Interviewer: The target is a bacterial DUF493 domain-containing protein: MDYTGLAQRLAEVHQFPCSYTIKLIGVTNVLLEQTIRDSVAGVLPGAEFTLSCRASTKDRFSSWTLDVTAPDVESVIALYTALQPLDGLKVLL

The starting antibody Fv, with each chain numbered sequentially, is: VH: EVQLVESGGGLVQPGGSLRLSCAASGFTLRSYLIHWVRQAPGKGLEWVAATEIEIDFETYADSVKGRFTISADTSKNTAYLQMNSLRAEDTAVYYCARDISFGLPGIEYWGQGTLVTVSS VL: DIQMTQSPSSLSASVGDRVTITCRASQSDSNVLAWYQQKPGKAPKLLIYSASNLNSGVPSRFSGSRSGTDFTLTISSLQPEDFATYYCQQYDFEPTFGQGTKVEIK

A model of the two together, with the target as the first chain:
């Protein structure tokens, strides 16, 4: 995935450090909470973040909301890069 | 410059079929979430379907499931909406659209729309 | 799934007025909400994404805010070009648009 457009857009809109929200939609019980948490900790060691989950009414997909304080554009790009290949992920916003 | 151009709209009888095209330029369609959104005359916006080809993802609104199918030809940088078993309530302007960028939620790039009229 | 209730359905206002439009999500994850402006015969234009982030090129008189499941679009001083229909839109597992708010000249 080419994140050049995202990096440019983030620099135009946000003043870092800032609160940043990433939404992950994935297959229930395939995209796992601990896998998401491990990926975030790998990119931002020691950072505090919140992760919450809601399942679809059909129980096939779960929507995860990751809230993190991002220090810079590069950190946001690194988060997307680490999250994008996760098993069961269908949408990353 | 990011652009989306819809085509293929027209008049069709109920029960008929029509294929809409969404020609993309200024970006590689395969890597982005592409939406179809429709608007019946004088009515509000209704999301119809979305696809992200790179991850083999597609999803449909309940009102069109089983009747509409998204596909794409990546060599032409073009997405398609195949509409079967059309009903009068499918009459609308159909837009194809793309989010701001991968990872930013918000539909920024819209085509001009193509009108589909389902009428006997 | 999430239902979006947008209010009011229409309003009349004068140039210079402060205008407020509200969307209420029925429940749950409401961080991913966008606001759109649409003029007749045109595609929608993205104003606000992620509830409060102003899209590039959008005038600063537009702002968005959130309180719980209530989301608000505010136009601080209405301009002639702002007479349009406004839609909110939230992602869940499928995008959902509000019914729209038509802002008309008084």
């Amino acid at each position: 995935m080419d994140y050049t457009g995202l990096a440019q857009r983030l620099a135009e809109v946000h003043q870092f450090p800032c609160s940043y929200t990433i939404k992950l939609i994935g297959v229930t019980n395939v995209l796992l909470e601990q896998t998401i948490r491990d990926s975030v900790a790998g990119v931002l060691p020691g950072a505090e973040f919140t992760l919450s989950c809601r399942a679809s009414t059909k129980d096939r997909f779960s929507s995860w909301t990751l809230d993190v304080t991002a220090p810079d554009v590069e950190s946001v790009i690194a988060l997307y890069t680490a999250l994008q290949p996760l098993d069961g992920l269908k949408v990353l916003l | 410059e990011v652009q989306l151009v819809e085509s293929g709209g027209g008049l069709v009888q109920p029960g008929g079929s029509l294929r809409l095209s969404c020609a993309a330029s200024g970006f590689t369609l395969r890597s982005y979430l592409i939406h179809w959104v429709r608007q019946a005359p004088g009515k509000g916006l209704e999301w119809v379907a979305a696809t992200e080809i790179e991850i083999d993802f597609e999803t449909y609104a309940d009102s069109v499931k089983g009747r509409f199918t998204i596909s794409a030809d990546t060599s032409k940088n073009t997405a398609y909406l195949q509409m079967n078993s059309l009903r009068a309530e499918d009459t609308a302007v159909y837009y194809c659209a793309r989010d701001i960028s991968f990872g930013l939620p918000g539909i920024e790039y819209w085509g001009q729309g193509t009108l589909v009229t389902v009428s006997s | 799934d999430i239902q979006m209730t947008q209010s009011p359905s229409s309003l009349s206002a004068s140039v210079g007025d402060r205008v407020t439009i509200t969307c209420r999500a029925s429940q749950s994850d409401s961080n991913v909400l966008a606001w759109y402006q649409q003029k007749p015969g045109k595609a929608p234009k993205l104003l606000i994404y992620s509830a409060s982030n102003l899209n590039s090129g959008v005038p600063s008189r537009f702002s968005g805010s959130r309180s719980g499941t209530d989301f608000t679009l505010t136009i601080s001083s209405l301009q002639p070009e702002d007479f349009a229909t406004y839609y909110c839109q939230q992602y869940d597992f499928e995008p959902t648009f509000g019914q729209g708010t038509k802002v008309e000249i008084k």

Designer: All structures and binding effects here are computed predictions, not experimental measurements.

Interviewer: What happens with VL Leu54→Ile/Asp92→Leu?

Designer: Predicted binding is reduced. In the parent, meaning the best design so far, Asp92 in CDR-L3 forms a salt bridge with target Arg54, while Leu54 only grazes target Val13. Leucine cannot pair with a charge, a plausible cost, but the variant has no reliable pose to inspect.

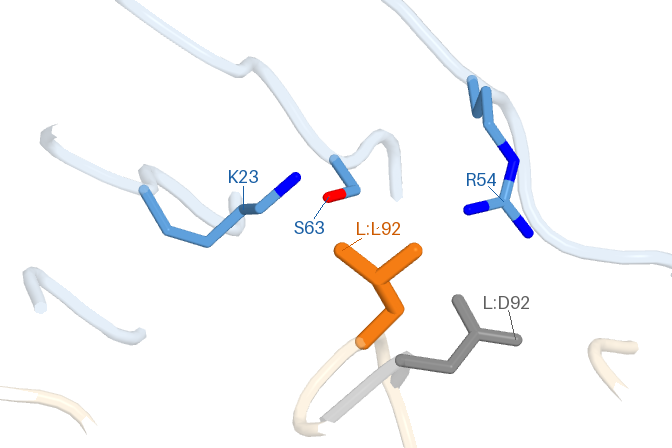
VL Asp92→Leu near target Lys23, Arg54 and Ser63, with the old side chain gray, the new one orange and target residues blue. Here and below, any dashes link polar atoms that lie close in one sampled model; the discussion ignores those that don't recur across predictions.

Interviewer: And VL Ser28→Asn/Asp29→Tyr/Asn31→Ala/Ser56→Thr?

Designer: Predicted binding is essentially unchanged, so the parent stays. CDR-L1 loses the Asp29 salt bridge to target Lys23, while Thr56 in CDR-L2 gains a hydrogen bond to target Glu12. These may offset each other.

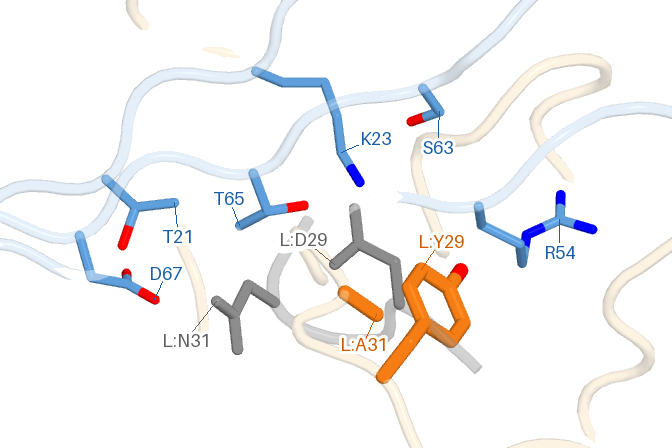
VL Asp29→Tyr/Asn31→Ala near target Thr21, Lys23, Arg54 and Asp67.

Interviewer: How about VH Ser31→Leu/Phe102→Val with VL Ser56→Glu/Asp92→Gly?

Designer: It underperforms in silico, and its placement is uncertain. The parent's Phe102, in CDR-H3, lies against target Met1, Tyr3 and Leu92. Valine offers less hydrophobic surface, and Gly92 cannot make the salt bridge, so either could contribute.

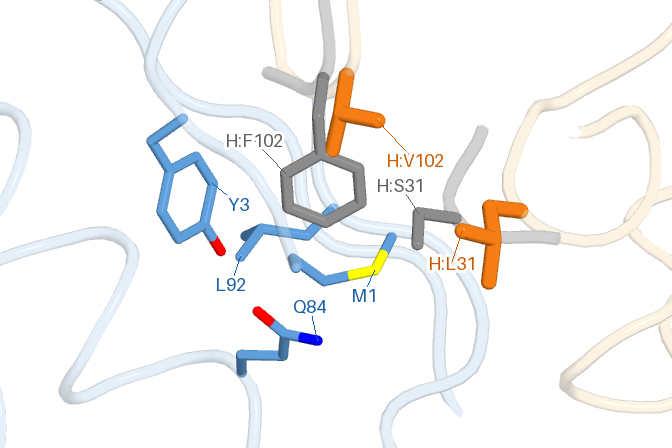
VH Phe102→Val/Ser31→Leu near target Met1, Tyr3 and Leu92.

Interviewer: What of VH Leu104→Trp with VL Asn53→Leu?

Designer: That comes out behind in the prediction. Leu104 nestles against target Leu6, Arg9 and Tyr20. Tryptophan may be too bulky there, though without a dependable pose that is conjecture.

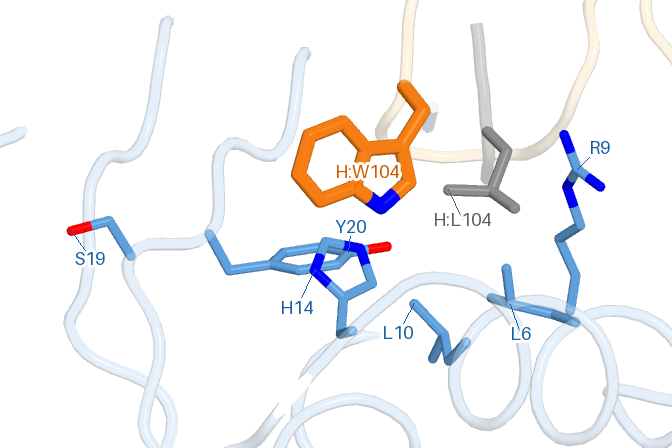
VH Leu104→Trp near target Leu6, Arg9 and Tyr20.

Interviewer: Next is VH Glu52→Ser/Phe57→Leu with VL Asp29→Ser/Phe93→Gln.

Designer: Predicted binding is reduced, with no trustworthy pose. In the parent, Phe57 covers target Lys90 and Val91, and Phe93 spreads over a patch including target Ile25 and Phe61. Removing both rings plausibly costs hydrophobic packing.

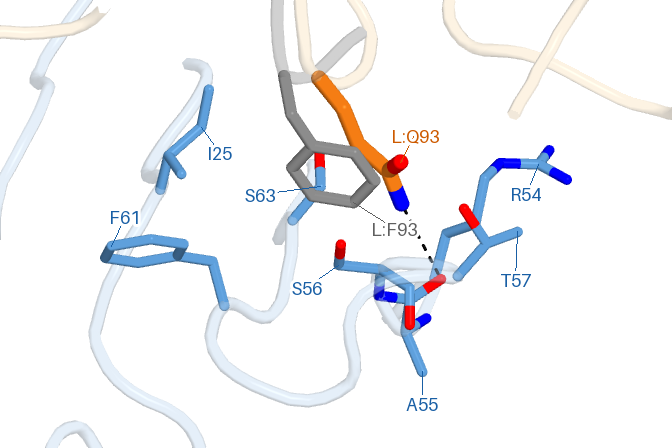
VL Phe93→Gln near target Ile25, Arg54 and Phe61.

Interviewer: And VH Gly103→Pro with VL Tyr91→Thr?

Designer: This also underperforms in silico. The parent's Gly103 and Tyr91 hydrogen-bond through their backbones to target Tyr80 and Lys23, respectively. Proline lacks an amide hydrogen and restricts the loop, which might disturb CDR-H3, but no clear pose emerges to check.

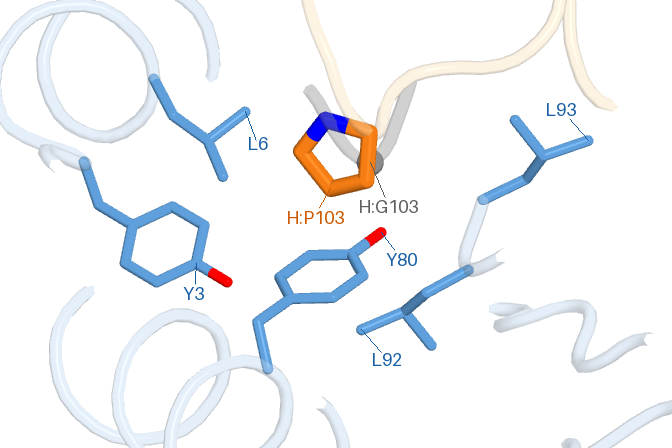
VH Gly103→Pro near target Tyr80, Leu92 and Leu93.

Interviewer: What does VH Glu54→Ser/Ile55→Ser do?

Designer: It comes out far ahead in the prediction and becomes the parent. Ile55 in CDR-H2 simply rested on target Lys90. Ser55 keeps that contact and adds hydrogen bonds, through its own backbone and from its hydroxyl to the lysine's backbone. Nearby, VH Leu33 reaches target Val91 and VH Phe57 reaches target Ile25 and Phe61, although VL Asp29 loses its salt bridge. A small polar residue seems to let the loop settle against this strand. Position 54 makes no lasting contact either way, but could still contribute.

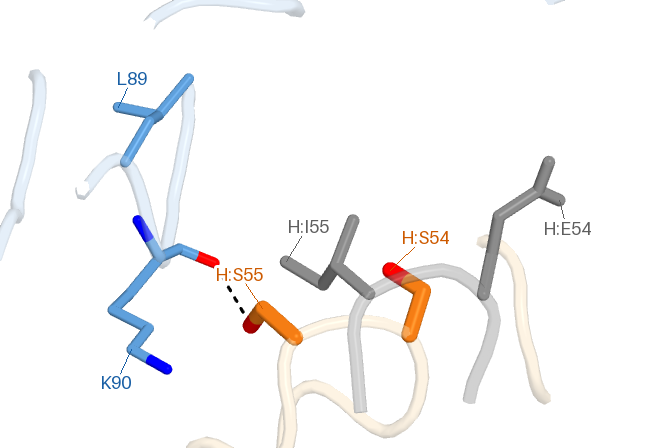
VH Ile55→Ser/Glu54→Ser near target Leu89 and Lys90.

Interviewer: From there, VH Ser55→Asp with VL Asp92→Glu?

Designer: Predicted binding is reduced. Glu92 preserves the salt bridges that Asp92 now makes with target Lys23 and Arg54. Asp55, however, loses the side-chain bond to the backbone of target Lys90, perhaps because a carboxylate cannot donate a hydrogen bond.

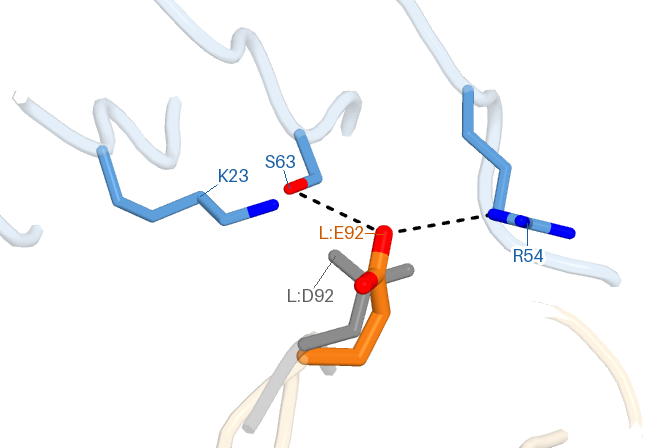
VL Asp92→Glu near target Lys23, Arg54 and Ser63.

Interviewer: What about VH Ser55→Ala/Glu108→Asp with VL Asn53→His/Phe93→Met?

Designer: It falls behind in the prediction. Ala55 lacks the hydroxyl, and the shorter Asp108 loses the salt bridge to target Arg9. Met93 keeps much of the old packing and His53 meets target His14, apparently without compensating.

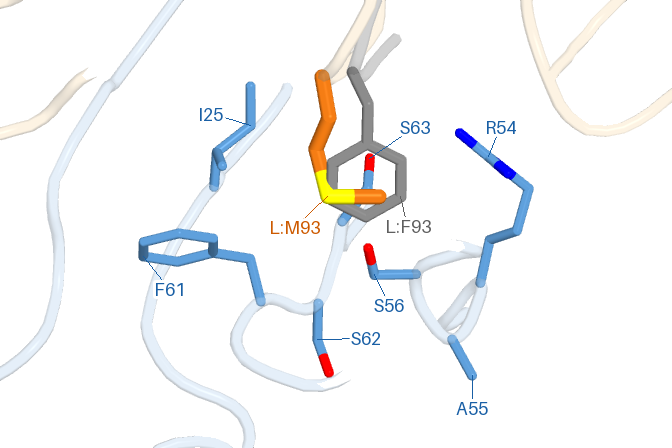
VL Phe93→Met near target Ile25, Ser56 and Phe61.

Interviewer: And VH Glu108→Asp with VL Tyr91→Asp?

Designer: The pair underperforms in silico. Again the bridge to target Arg9 disappears, suggesting that glutamate's reach matters. Asp91 trades packing on target Leu93 for a backbone hydrogen bond to target Lys23, and VH Ser55 loses its own backbone bond.

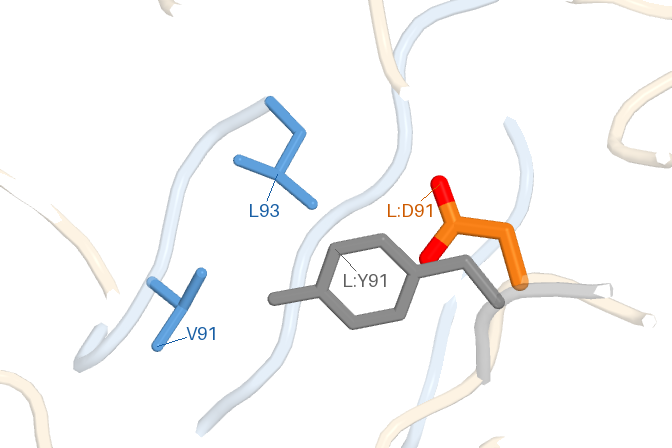
VL Tyr91→Asp near target Val91 and Leu93.

Interviewer: How does VH Ser55→Trp with VL Asn31→His fare?

Designer: Predicted binding is reduced. Trp55 touches more of the target, including Met1, Gln84 and Leu89, but the hydroxyl bond is gone and VH Leu33 and Phe57 lose some packing. His31 also gives up a hydrogen bond to target Thr65. A broader contact need not mean a better fit.

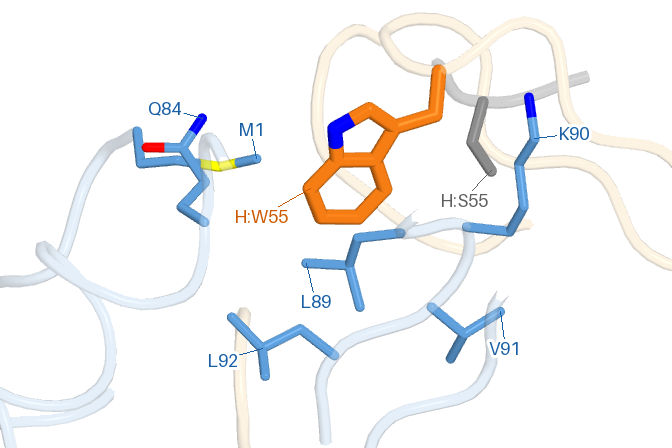
VH Ser55→Trp near target Met1, Gln84, Leu89 and Lys90.

Interviewer: Then VH Leu104→Ile with VL Gln27→Arg?

Designer: It comes out behind in the prediction. Ile104 touches target Leu6 and Arg9 as leucine did. Arg27 brings a positive charge beside target Arg54, and VL Ile2 loses contact with that residue, so repulsion is a plausible cause.

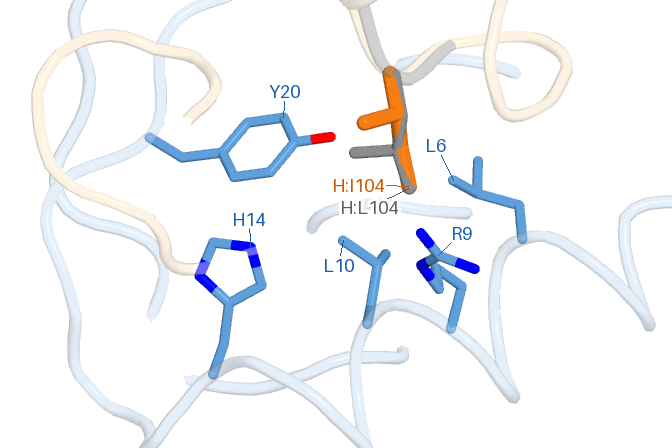
VH Leu104→Ile near target Leu6, Arg9 and Leu10.

Interviewer: What about VH Asp99→Asn/Ile100→Phe/Leu104→Phe with VL Tyr91→Glu?

Designer: This outperforms the parent in silico and replaces it. Phe100 extends from target Arg9 to Gly5, Phe104 stays on target Leu6 and Arg9, and VH Gly103 gains a backbone-to-backbone hydrogen bond with target Leu92. Asn99 and Glu91 only brush target Leu93. Flat rings may suit this helix face, though no replacement can be credited alone.

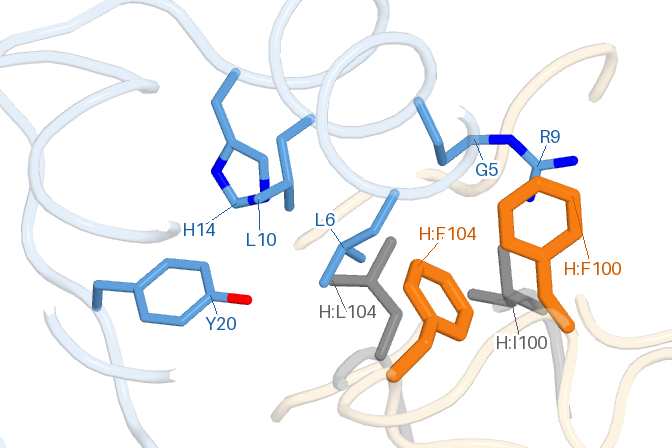
VH Leu104→Phe/Ile100→Phe near target Gly5, Leu6 and Arg9.

Interviewer: And VL Asp92→Thr/Glu94→His?

Designer: Predicted binding is sharply reduced. Thr92 forfeits the salt bridges to target Lys23 and Arg54 and the hydrogen bond to target Ser63. His94 removes a like-charge encounter with target Asp59, but any relief seems outweighed.

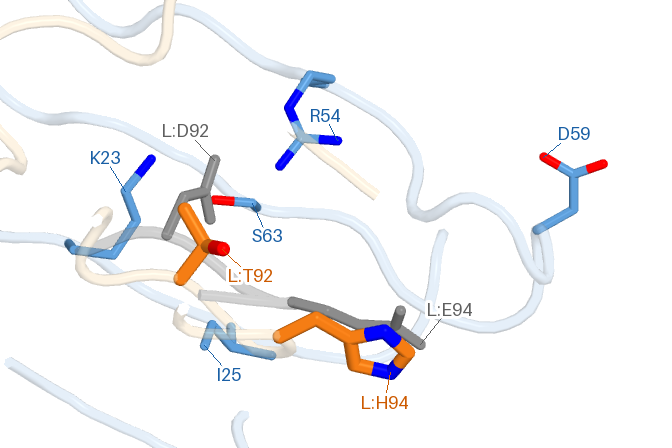
VL Asp92→Thr/Glu94→His near target Lys23, Arg54, Asp59 and Ser63.

Interviewer: What comes of VH Ser101→Gly/Gly103→Ser?

Designer: The prediction is about level, and the parent stays. Gly101 loses contact with target Leu6. Ser103 keeps the bond to target Tyr80 and exchanges the backbone bond with target Leu92 for packing on both, perhaps an even trade.

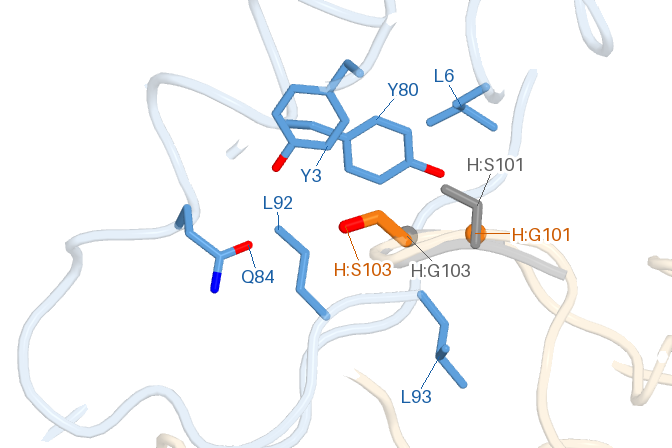
VH Gly103→Ser/Ser101→Gly near target Leu6, Tyr80 and Leu92.

Interviewer: And VH Gly103→Leu with VL Ser30→Phe/Leu54→Met/Asp92→Ser?

Designer: It lands far behind in the prediction. Leu103 adds hydrophobic contacts but loses the backbone bond with target Leu92, and Phe30 scarcely meets target Thr65, which serine lay against. Ser92 hydrogen-bonds to target Arg54 but cannot form salt bridges. As in the other steps that remove this acid, the lost charge is a likely contributor.

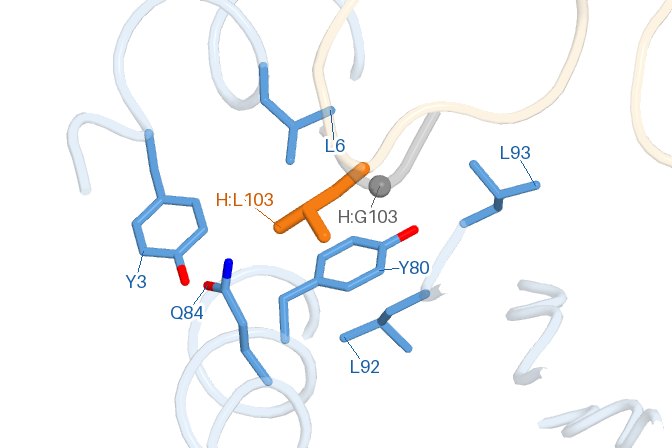
VH Gly103→Leu near target Tyr3, Leu6, Tyr80 and Leu92.

Interviewer: What about VH Glu52→Tyr with VL Phe93→Val?

Designer: Predicted binding is improved, making this the new parent. Phe93 had packed on target Ile25 and made a backbone hydrogen bond to target Arg54. Val93 drops that bond and sits against target Ile25 and Phe61, so a compact hydrophobic residue appears sufficient. Tyr52, like the glutamate, only skims the target. The contacts do not clearly explain the gain.

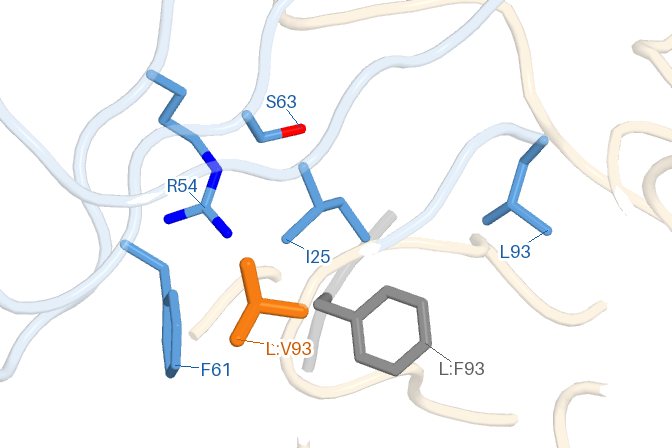
VL Phe93→Val near target Ile25, Arg54 and Phe61.

Interviewer: Which design is best overall?

Designer: That one, which far outperforms the start in silico and has a confidently modelled interface. It carries VH Glu52→Tyr/Glu54→Ser/Ile55→Ser/Asp99→Asn/Ile100→Phe/Leu104→Phe and VL Tyr91→Glu/Phe93→Val.

Its sequence is: VH: EVQLVESGGGLVQPGGSLRLSCAASGFTLRSYLIHWVRQAPGKGLEWVAATYISSDFETYADSVKGRFTISADTSKNTAYLQMNSLRAEDTAVYYCARNFSFGFPGIEYWGQGTLVTVSS VL: DIQMTQSPSSLSASVGDRVTITCRASQSDSNVLAWYQQKPGKAPKLLIYSASNLNSGVPSRFSGSRSGTDFTLTISSLQPEDFATYYCQQEDVEPTFGQGTKVEIK

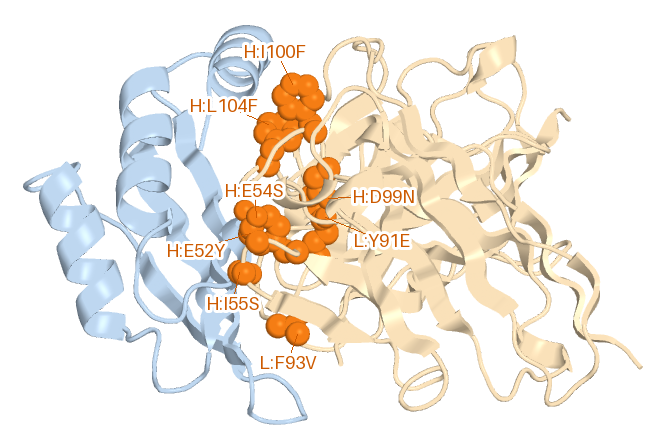
The whole final complex, with the target pale blue, the binder pale orange and side chains that differ from the start as orange spheres.

Interviewer: So what does this target want from a binder?

Designer: With the caveat that the replacements all came in groups, the predictions favor hydrophobic packing anchored by well-placed polar bonds. On the target's Lys90 to Leu93 strand, they favor a small hydroxyl side chain at VH 55, a small residue at VH 103, and phenylalanines at VH 57 and 102. Along the helix bearing target Leu6 and Arg9, they favor phenylalanines at VH 100 and 104, with glutamate at VH 108 to reach the arginine. Target Lys23 and Arg54 call for an acid at VL 92, preferably aspartate, and target Ile25 and Phe61 for a hydrophobic residue such as valine at VL 93.

The predictions argue against neutralizing VL 92, shortening VH Glu108 or placing positive charge beside target Arg54. More tentatively, they disfavor tryptophan at VH 55 or 104 and proline or leucine at VH 103.